Side-chain swaps in an antibody against a DUF2384 protein

The target was a DUF2384 domain-containing protein from Alginatibacterium sediminis, and the sequence used may be just one domain of it. Its binding site was mostly helical, with a glycine-containing loop, and mixed acidic, polar and hydrophobic side chains.

Target sequence: MSTLPGAEQEQRKMVIAGFKAVNKIMFNWGCSKPQIQSILAIPEDVYSEFISNADSIALNSEQIERLSHILNIHRALRLKFYNQENVSGFMSLENHNPPFEGHKPLDFISGGSLADLSNVASWLDVNPSEYLA

The binder was an antibody Fv, with residues numbered sequentially along VH and VL.

Starting design: VH: DVQLQESGPSLVKPSQTLSLTCSVTGDSNSNRAWSWIRKFPGNRLEYMGYVLNDKFTFYNPSLKSRISITRDTSKNQYYLDLNSVTTEDTATYYCANRDLDYWGQGTLVTVSA VL: DIVLTQSPATLSVTPGNSVSLSCRASQSVDYFLHWYQQKSHESPRLLIKYADNRASGIPSRFRGRGRGTRFRLSINSVETEDFGMYFCQQSIQRPYTFGGGTKLEIK

Computed backbone of the complex, before any changes:
């Protein structure tokens, strides 16, 4: 598939929309700005510029993958919970299942490890009924 | 530009506590994880552990009873304490970010009577 | 602990030739395998992250590949500045571990 100027603009719009959605999701999880920046691997000045003028910011492929993991985690949680308070409850309560080993899921991912994000997304996706029943 | 610099003693006696400081410049995010790694003579690298900005830590089980990693966010400094050292703890000690993209210069610590 | 086994332990090469270094994991690390270069008296330098992504500023002659338990680092047309130690490292699970290293030296 060739990369035409219009296709690049549409792809950029999708990334911007994805970031806006992820930022809102993470806010609703109770993330602070430093946590969002760490989890998404976005420098403070880039994050601030995005908030002021999202249309002028580009993300690298790793940062886009991080967005995808957050969206996948959110999607998996929404399949199990009817409202955001219950989604936040899962992220905020100590969880003794691997990989959390007694930590809150939010705290577990807050260090910014891509592997941690990927593992949590996969964990939630594979056997959702087993985790919460 | 993120820069890391280790500081502390270069010589420690057996049974004492090895204490090192990592000073970080160019990054003020209070929710970053910072790591300690050591390289033994003979080129063996060992990941020692990390501290997260909100007091979460991980320690390599091989060191768990002897190691403490702490931070002072106001100084942007991170500390390694390794208790009850032996000559087998002689190594070059590095601090790094969690993903090991940025490393300090390293500091050689010799444990000798 | 996940054991990473690097081979060969030492690799002698004439500048201009190409080489391939091996890293094998005792269990799957998916793509969470990284490569570092360390020259004498220097800190480790990240070359490749996530199996095949070159770090910023790393020449295109360095290429990584692999997934699961078998990984390779290739250096196309080795330059004199490339001699030193090479380590692989996994980040899929704690404790993170390193391979024993491959020494790349001039033939």
């Amino acid at each position: 598939m060739s990369t035409l100027p219009g296709a690049e603009q549409e792809q950029r719009k999708m990334v911007i929309a994805g970031f806006k959605a992820v930022n809102k999701i993470m806010f609703n999880w109770g993330c602070s700005k430093p946590q969002i920046q760490s989890i998404l691997a976005i420098p403070e000045d880039v994050y601030s510029e995005f908030i002021s003028n999202a249309d002028s910011i580009a993300l690298n492929s790793e940062q886009i993958e991080r967005l995808s993991h957050i969206l996948n985690i959110h999607r998996a949680l929404r399949l199990k919970f009817y409202n955001q308070e219950n989604v936040s409850g899962f992220m905020s309560l100590e969880n003794h299942n691997p990989p959390f080993e007694g930590h809150k899921p939010l705290d577990f991912i807050s260090g910014g490890s891509l592997a941690d994000l990927s593992n949590v997304a996969s964990w939630l996706d594979v056997n959702p009924s087993e985790y919460l029943a | 530009d993120v820069q890391l610099q280790e500081s502390g003693p270069s010589l420690v006696k057996p049974s004492q506590t090895l204490s090192l400081t990592c000073s970080v410049t160019g990054d003020s995010n209070s929710n970053r994880a910072w790591s300690w790694i050591r390289k033994f003579p003979g080129n063996r690298l060992e990941y020692m552990g990390y501290v997260l900005n909100d007091k979460f830590t991980f320690y390599n089980p091989s060191l768990k009873s002897r190691i403490s990693i702490t931070r002072d966010t106001s100084k942007n400094q991170y500390y390694l304490d390794l208790n009850s050292v032996t000559t087998e703890d002689t190594a070059t000690y590095y601090c790094a970010n969690r993903d090991l993209d940025y490393w300090g210069q390293g500091t050689l610590v010799t444990v000798s009577a | 602990d996940i054991v990473l086994t690097q081979s060969p332990a030492t690799l002698s090469v004439t500048p201009g030739n190409s080489v391939s270094l091996s890293c094998r994991a005792s269990q799957s690390v998916d793509y969470f395998l990284h490569w570092y270069q360390q020259k004498s008296h220097e800190s480790p330098r990240l070359l490749i992250k996530y199996a095949d992504n070159r770090a910023s500023g790393i020449p295109s002659r360095f290429r990584g590949r692999g997934r699961g338990t078998r990984f390779r680092l290739s250096i196309n047309s080795v330059e004199t500045e490339d001699f030193g130690m090479y380590f692989c490292q996994q980040s899929i699970q704690r404790p993170y571990t390193f391979g024993g290293g491959t020494k790349l030296e001039i033939k």

All structures and outcomes here were computed from predicted interfaces, and none was measured. Each mutant was compared with the parent, the best design up to that point.

The first mutant was VH D99R, in CDR-H3, where the aspartate only grazed target R66, G112 and S113. It was predicted to bind much more weakly than the parent, and could not be placed reliably on the target. Replacing an acid with a long, positive side chain may have turned a favorable charge near R66 into a repulsive one.

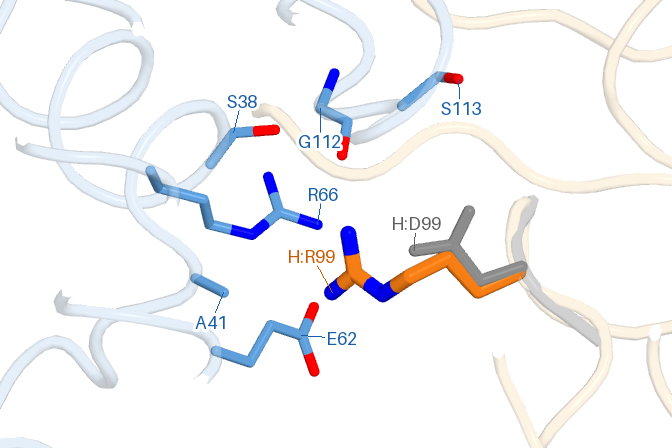
VH D99R laid onto the parent's pose, with the old side chain in gray, the new one in orange and target residues, including R66, G112 and S113, in blue. These views use one predicted model apiece and draw its polar contacts as dashes; the text follows the consensus of the predictions, so the two can differ.

VH N53F changed a CDR-H2 asparagine that had no lasting contact with the target. Predicted binding stayed about the same. The new ring rested against target P34, Q35 and S38, and VH R98 gained hydrogen bonds to the backbone of target G111 and G112. However, R98 lost its salt bridge to target D116, and VH N31 lost its contact with Q35 and its hydrogen bond to the target S110 backbone. Gains and losses apparently cancelled, and the swap was not kept.

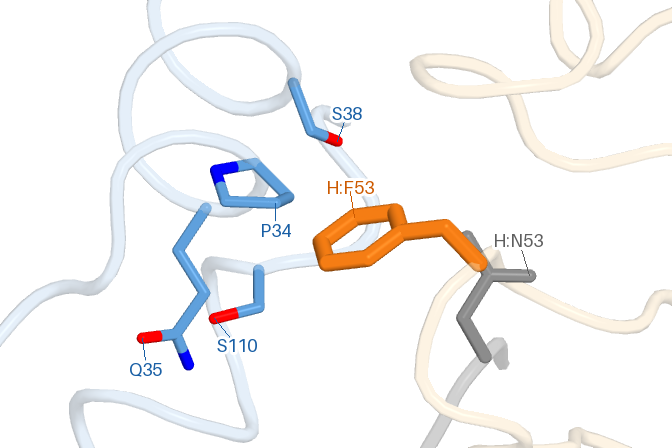
VH N53F with target P34, Q35, S38 and S110.

VH D99H put a histidine in place of the aspartate that brushed target R66, G112 and S113. Far weaker binding was predicted, with no dependable binding geometry. Histidine is usually mostly neutral, so losing the acid or adding bulk may have been enough, without a full charge reversal.

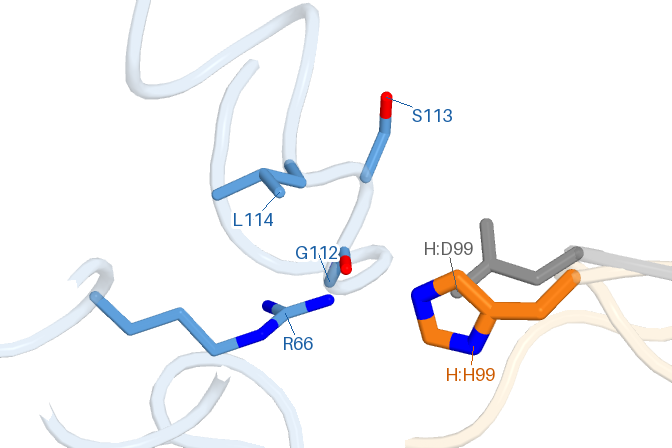
VH D99H on the parent's pose, with target R66, G112, S113 and L114.

In CDR-H1, VH S28I replaced a serine that made no consistent target contact. The mutant was predicted to bind about as tightly as the parent, which was retained. The isoleucine found no steady partner either, so its hydrophobic surface probably went unused. Nearby, VH N29 gained a hydrogen bond to target E44, while VH N31 lost its contact with P34 and its hydrogen bond to the S110 backbone.

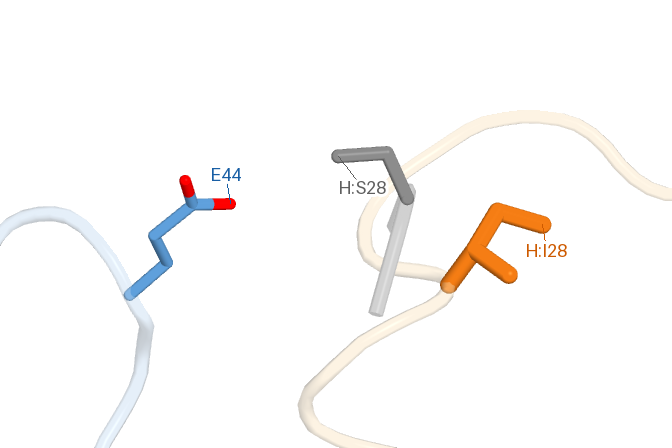
VH S28I with target E44.

VH N31P altered a CDR-H1 asparagine that lay against target P34 and Q35. Its backbone hydrogen-bonded to target S38, and it also bonded to the backbone of target S110. The model predicted much weaker binding and gave no trustworthy pose. Proline has neither a backbone NH nor a side-chain amide, and it restricts loop shape, so it probably could not sustain this polar network.

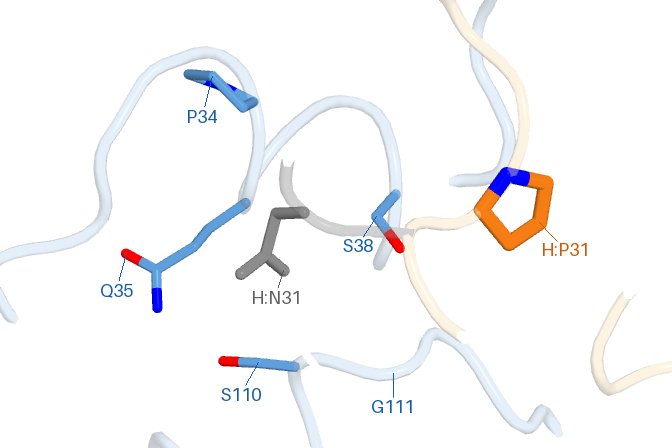
VH N31P on the parent's pose, with target P34, Q35, S38 and S110.

With VH D99T, the aspartate at the edge of target R66, G112 and S113 became a small, neutral residue. This mutant was predicted to bind far more weakly, and its placement was uncertain. Bulk alone could hardly explain that. Arginine, histidine and threonine all lacked the carboxylate, which may have complemented R66 or held CDR-H3 in shape despite its slight direct contact.

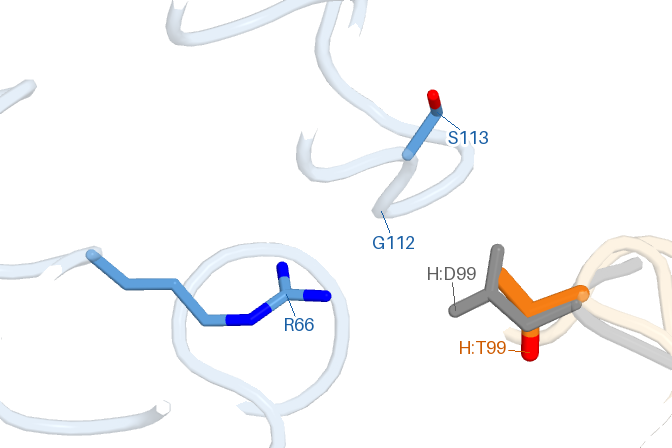
VH D99T on the parent's pose, with target R66, G112 and S113.

VL Y50F removed the hydroxyl from a CDR-L2 tyrosine that sat against target E62 and L114. Predicted binding weakened sharply, and no reliable complex emerged. Since the ring remained, the hydroxyl was the likely missing piece, as a polar tip suits an acidic neighbor such as E62. The parent showed no steady hydrogen bond there, however, so its contacts did not fully explain the loss.

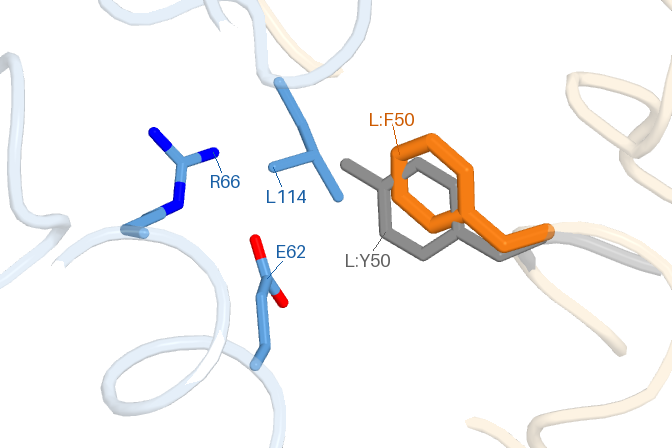
VL Y50F on the parent's pose, with target E62, R66 and L114.

VL Y96S shortened a CDR-L3 tyrosine that only just reached target S113. The result was much weaker predicted binding, without a settled pose. So slight a contact did not account for this. The residue here often lies where VH and VL meet, and the tyrosine may have supported the neighboring loops.

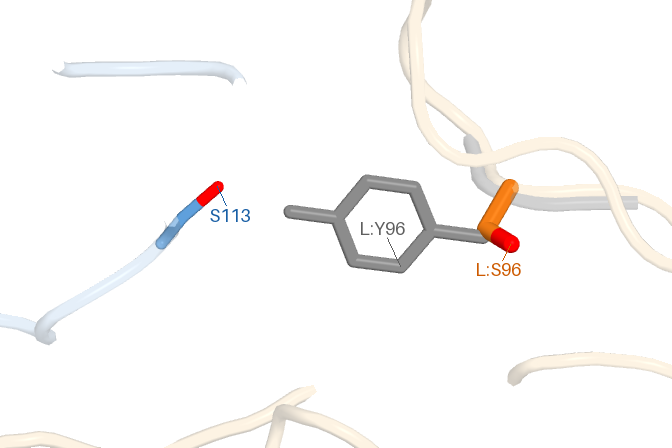
VL Y96S on the parent's pose, with target S113.

VL Y96L exchanged the same tyrosine, with its marginal touch on target S113, for a medium-sized hydrophobic residue. It too was predicted to bind far more weakly and could not be positioned with confidence. With neither serine nor leucine standing in, the position seemed to need tyrosine's flat ring, its long reach to a hydroxyl, or both.

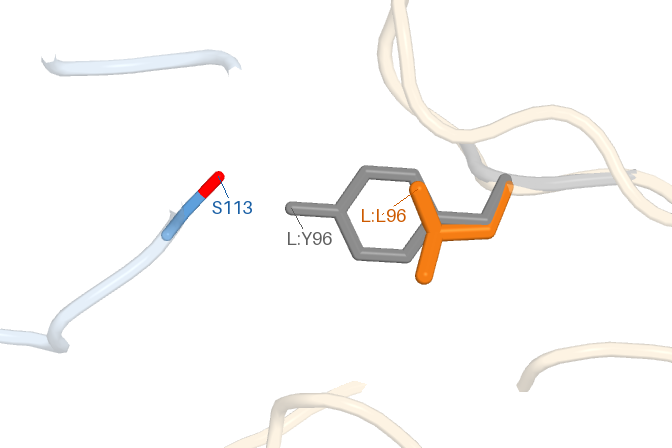
VL Y96L on the parent's pose, with target S113.

VL F32Y added a hydroxyl to the CDR-L1 phenylalanine that nestled against target L114, A115 and S118. Binding was predicted to be much weaker, and the docking was unreliable. This largely nonpolar patch may have fitted phenylalanine closely, leaving no room or partner for a hydroxyl.

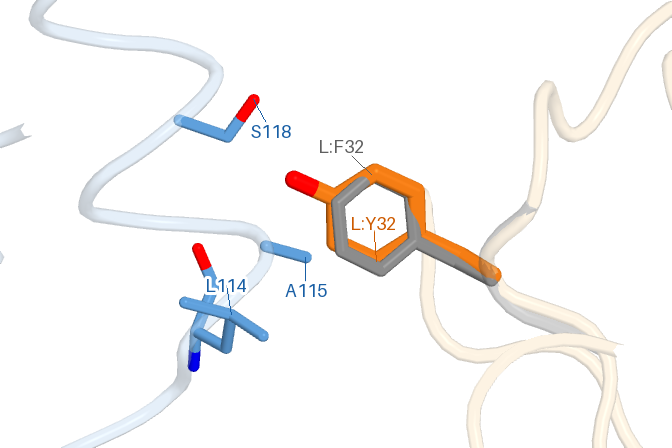
VL F32Y on the parent's pose, with target L114, A115 and S118.

In CDR-H3, VH R98S replaced an arginine that lay along target G111 and S113 and formed a salt bridge with D116. The prediction was for far weaker binding, with no well-defined pose. Serine was probably too short to cover this loop, where glycine leaves the backbone open to a long side chain, and it also lacked the positive charge.

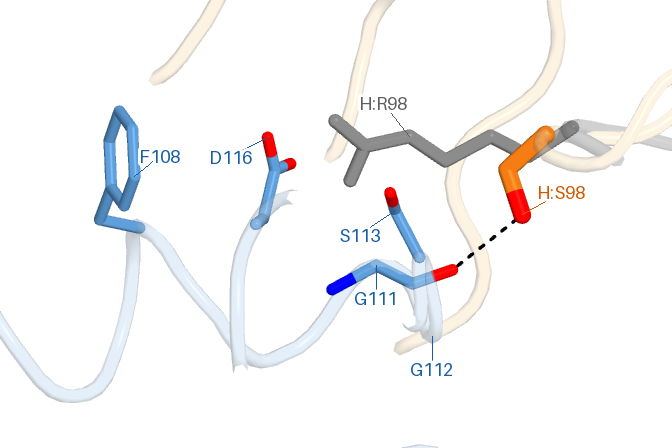
VH R98S with target F108, G111, G112, S113 and D116.

VL F32P put a proline where the phenylalanine had met target L114, A115 and S118. This mutant was predicted to bind much more weakly, and its position on the target was unresolved. Proline removed the aromatic surface and may have bent CDR-L1. Together with the tyrosine swap, this suggested a close fit to the unmodified phenyl ring.

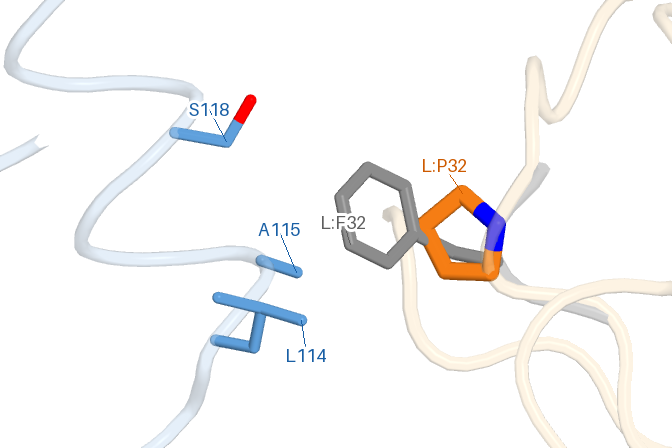
VL F32P on the parent's pose, with target L114, A115 and S118.

VL Y31K changed a CDR-L1 tyrosine that hydrogen-bonded to target E65. The mutant was predicted to bind much more tightly and became the new parent. The lysine formed a salt bridge with E65, and VH R98 gained a hydrogen bond to the target G112 backbone. A flexible, positive side chain probably suited this acidic stretch, which also held E62, better than a neutral hydroxyl did.

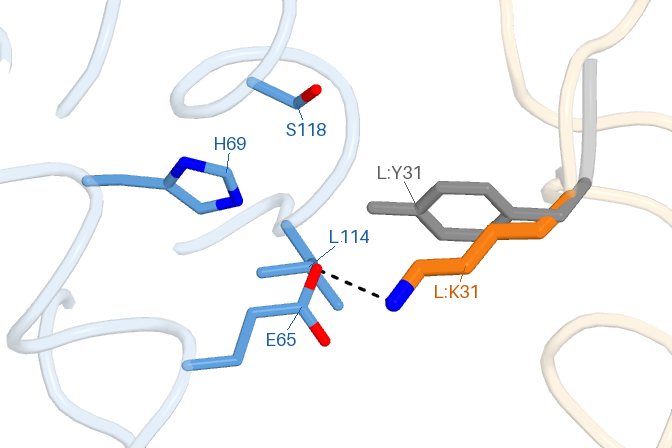
VL Y31K with target E65, H69, L114 and S118.

On that parent, VL S91D replaced a CDR-L3 serine that made only glancing contact with target A115. Tighter binding was predicted, and the swap was carried forward alongside VL Y31K. The aspartate still hardly reached A115, but VH R32 gained a hydrogen bond to target S38. The local contacts did not explain the gain, which may have come indirectly from a shift in the loops or in how the Fv sat.

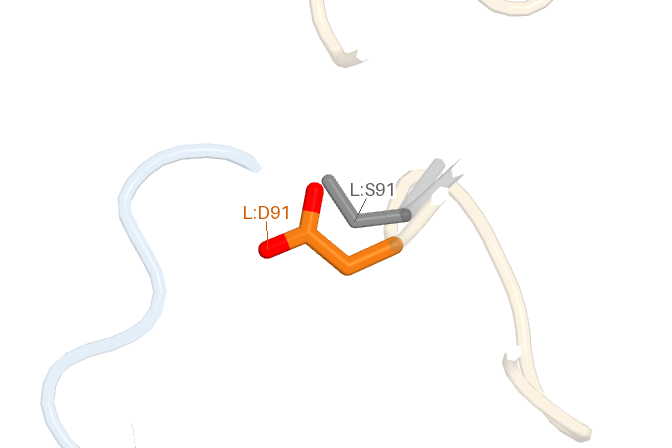
VL S91D, with no target residue near enough to be drawn.

VH R98A truncated the CDR-H3 arginine, which in this parent rested on target G111 without a steady salt bridge to D116. It was predicted to bind far more weakly and was dropped. The alanine scarcely reached G111, and the salt bridge between framework residue VL K49 and target E62 disappeared. As with serine, a short side chain seemed unable to fill the space against the loop, so the arginine's value probably went beyond pairing with D116.

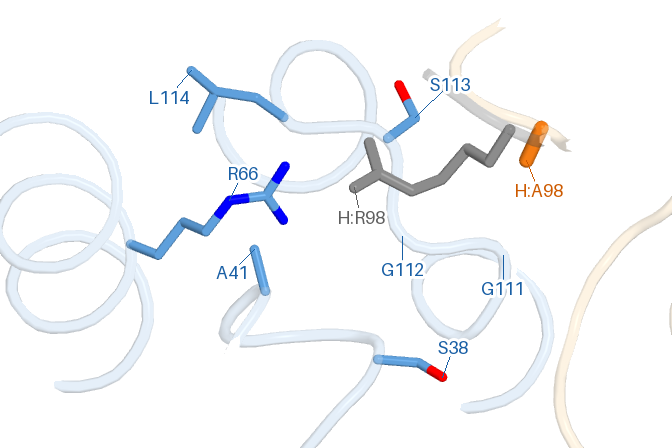
VH R98A with target S38, R66, G111, G112, S113 and L114.

The best design overall carried VL Y31K/S91D and the original VH. It was predicted to bind much more tightly than the starting Fv, with a confidently modelled interface.

Final design: VH: DVQLQESGPSLVKPSQTLSLTCSVTGDSNSNRAWSWIRKFPGNRLEYMGYVLNDKFTFYNPSLKSRISITRDTSKNQYYLDLNSVTTEDTATYYCANRDLDYWGQGTLVTVSA VL: DIVLTQSPATLSVTPGNSVSLSCRASQSVDKFLHWYQQKSHESPRLLIKYADNRASGIPSRFRGRGRGTRFRLSINSVETEDFGMYFCQQDIQRPYTFGGGTKLEIK

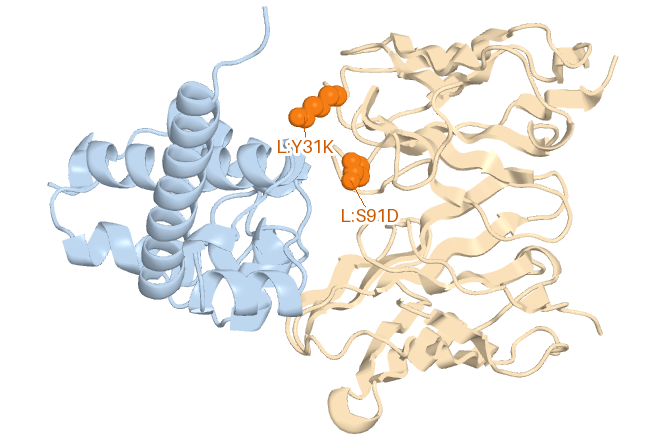
The final complex, with the target in pale blue, the binder in pale orange and the side chains changed by VL Y31K/S91D as orange spheres.

Against this target, the predictions favored positive side chains facing its acids: VL K31 at E65, VL K49 at E62 and VL R94 at D116, although only the first was tested by a swap. They favored phenylalanine at VL 32 against target L114 and A115, and tyrosine at VL 50, whose hydroxyl hydrogen-bonded to target E62 in the final model. On the VH side, they favored a long arginine at 98 over target G111 and asparagine at 31 between target P34, S38 and S110. VH N29 and R32 added hydrogen bonds to target P34 and S38, while VH L52 and F56, both untested, covered target residues from H103 to G111.

The predictions also favored aspartate at VH 99 and VL 91 and tyrosine at VL 96, although these residues hardly touched the target. Extra hydrophobic bulk at VH 28 or 53 brought no predicted gain. The changes to avoid, by these models, were proline at VH 31 or VL 32, a hydroxyl added at VL 32 or removed at VL 50, a short side chain at VH 98, and loss of the acid at VH 99 or the tyrosine at VL 96.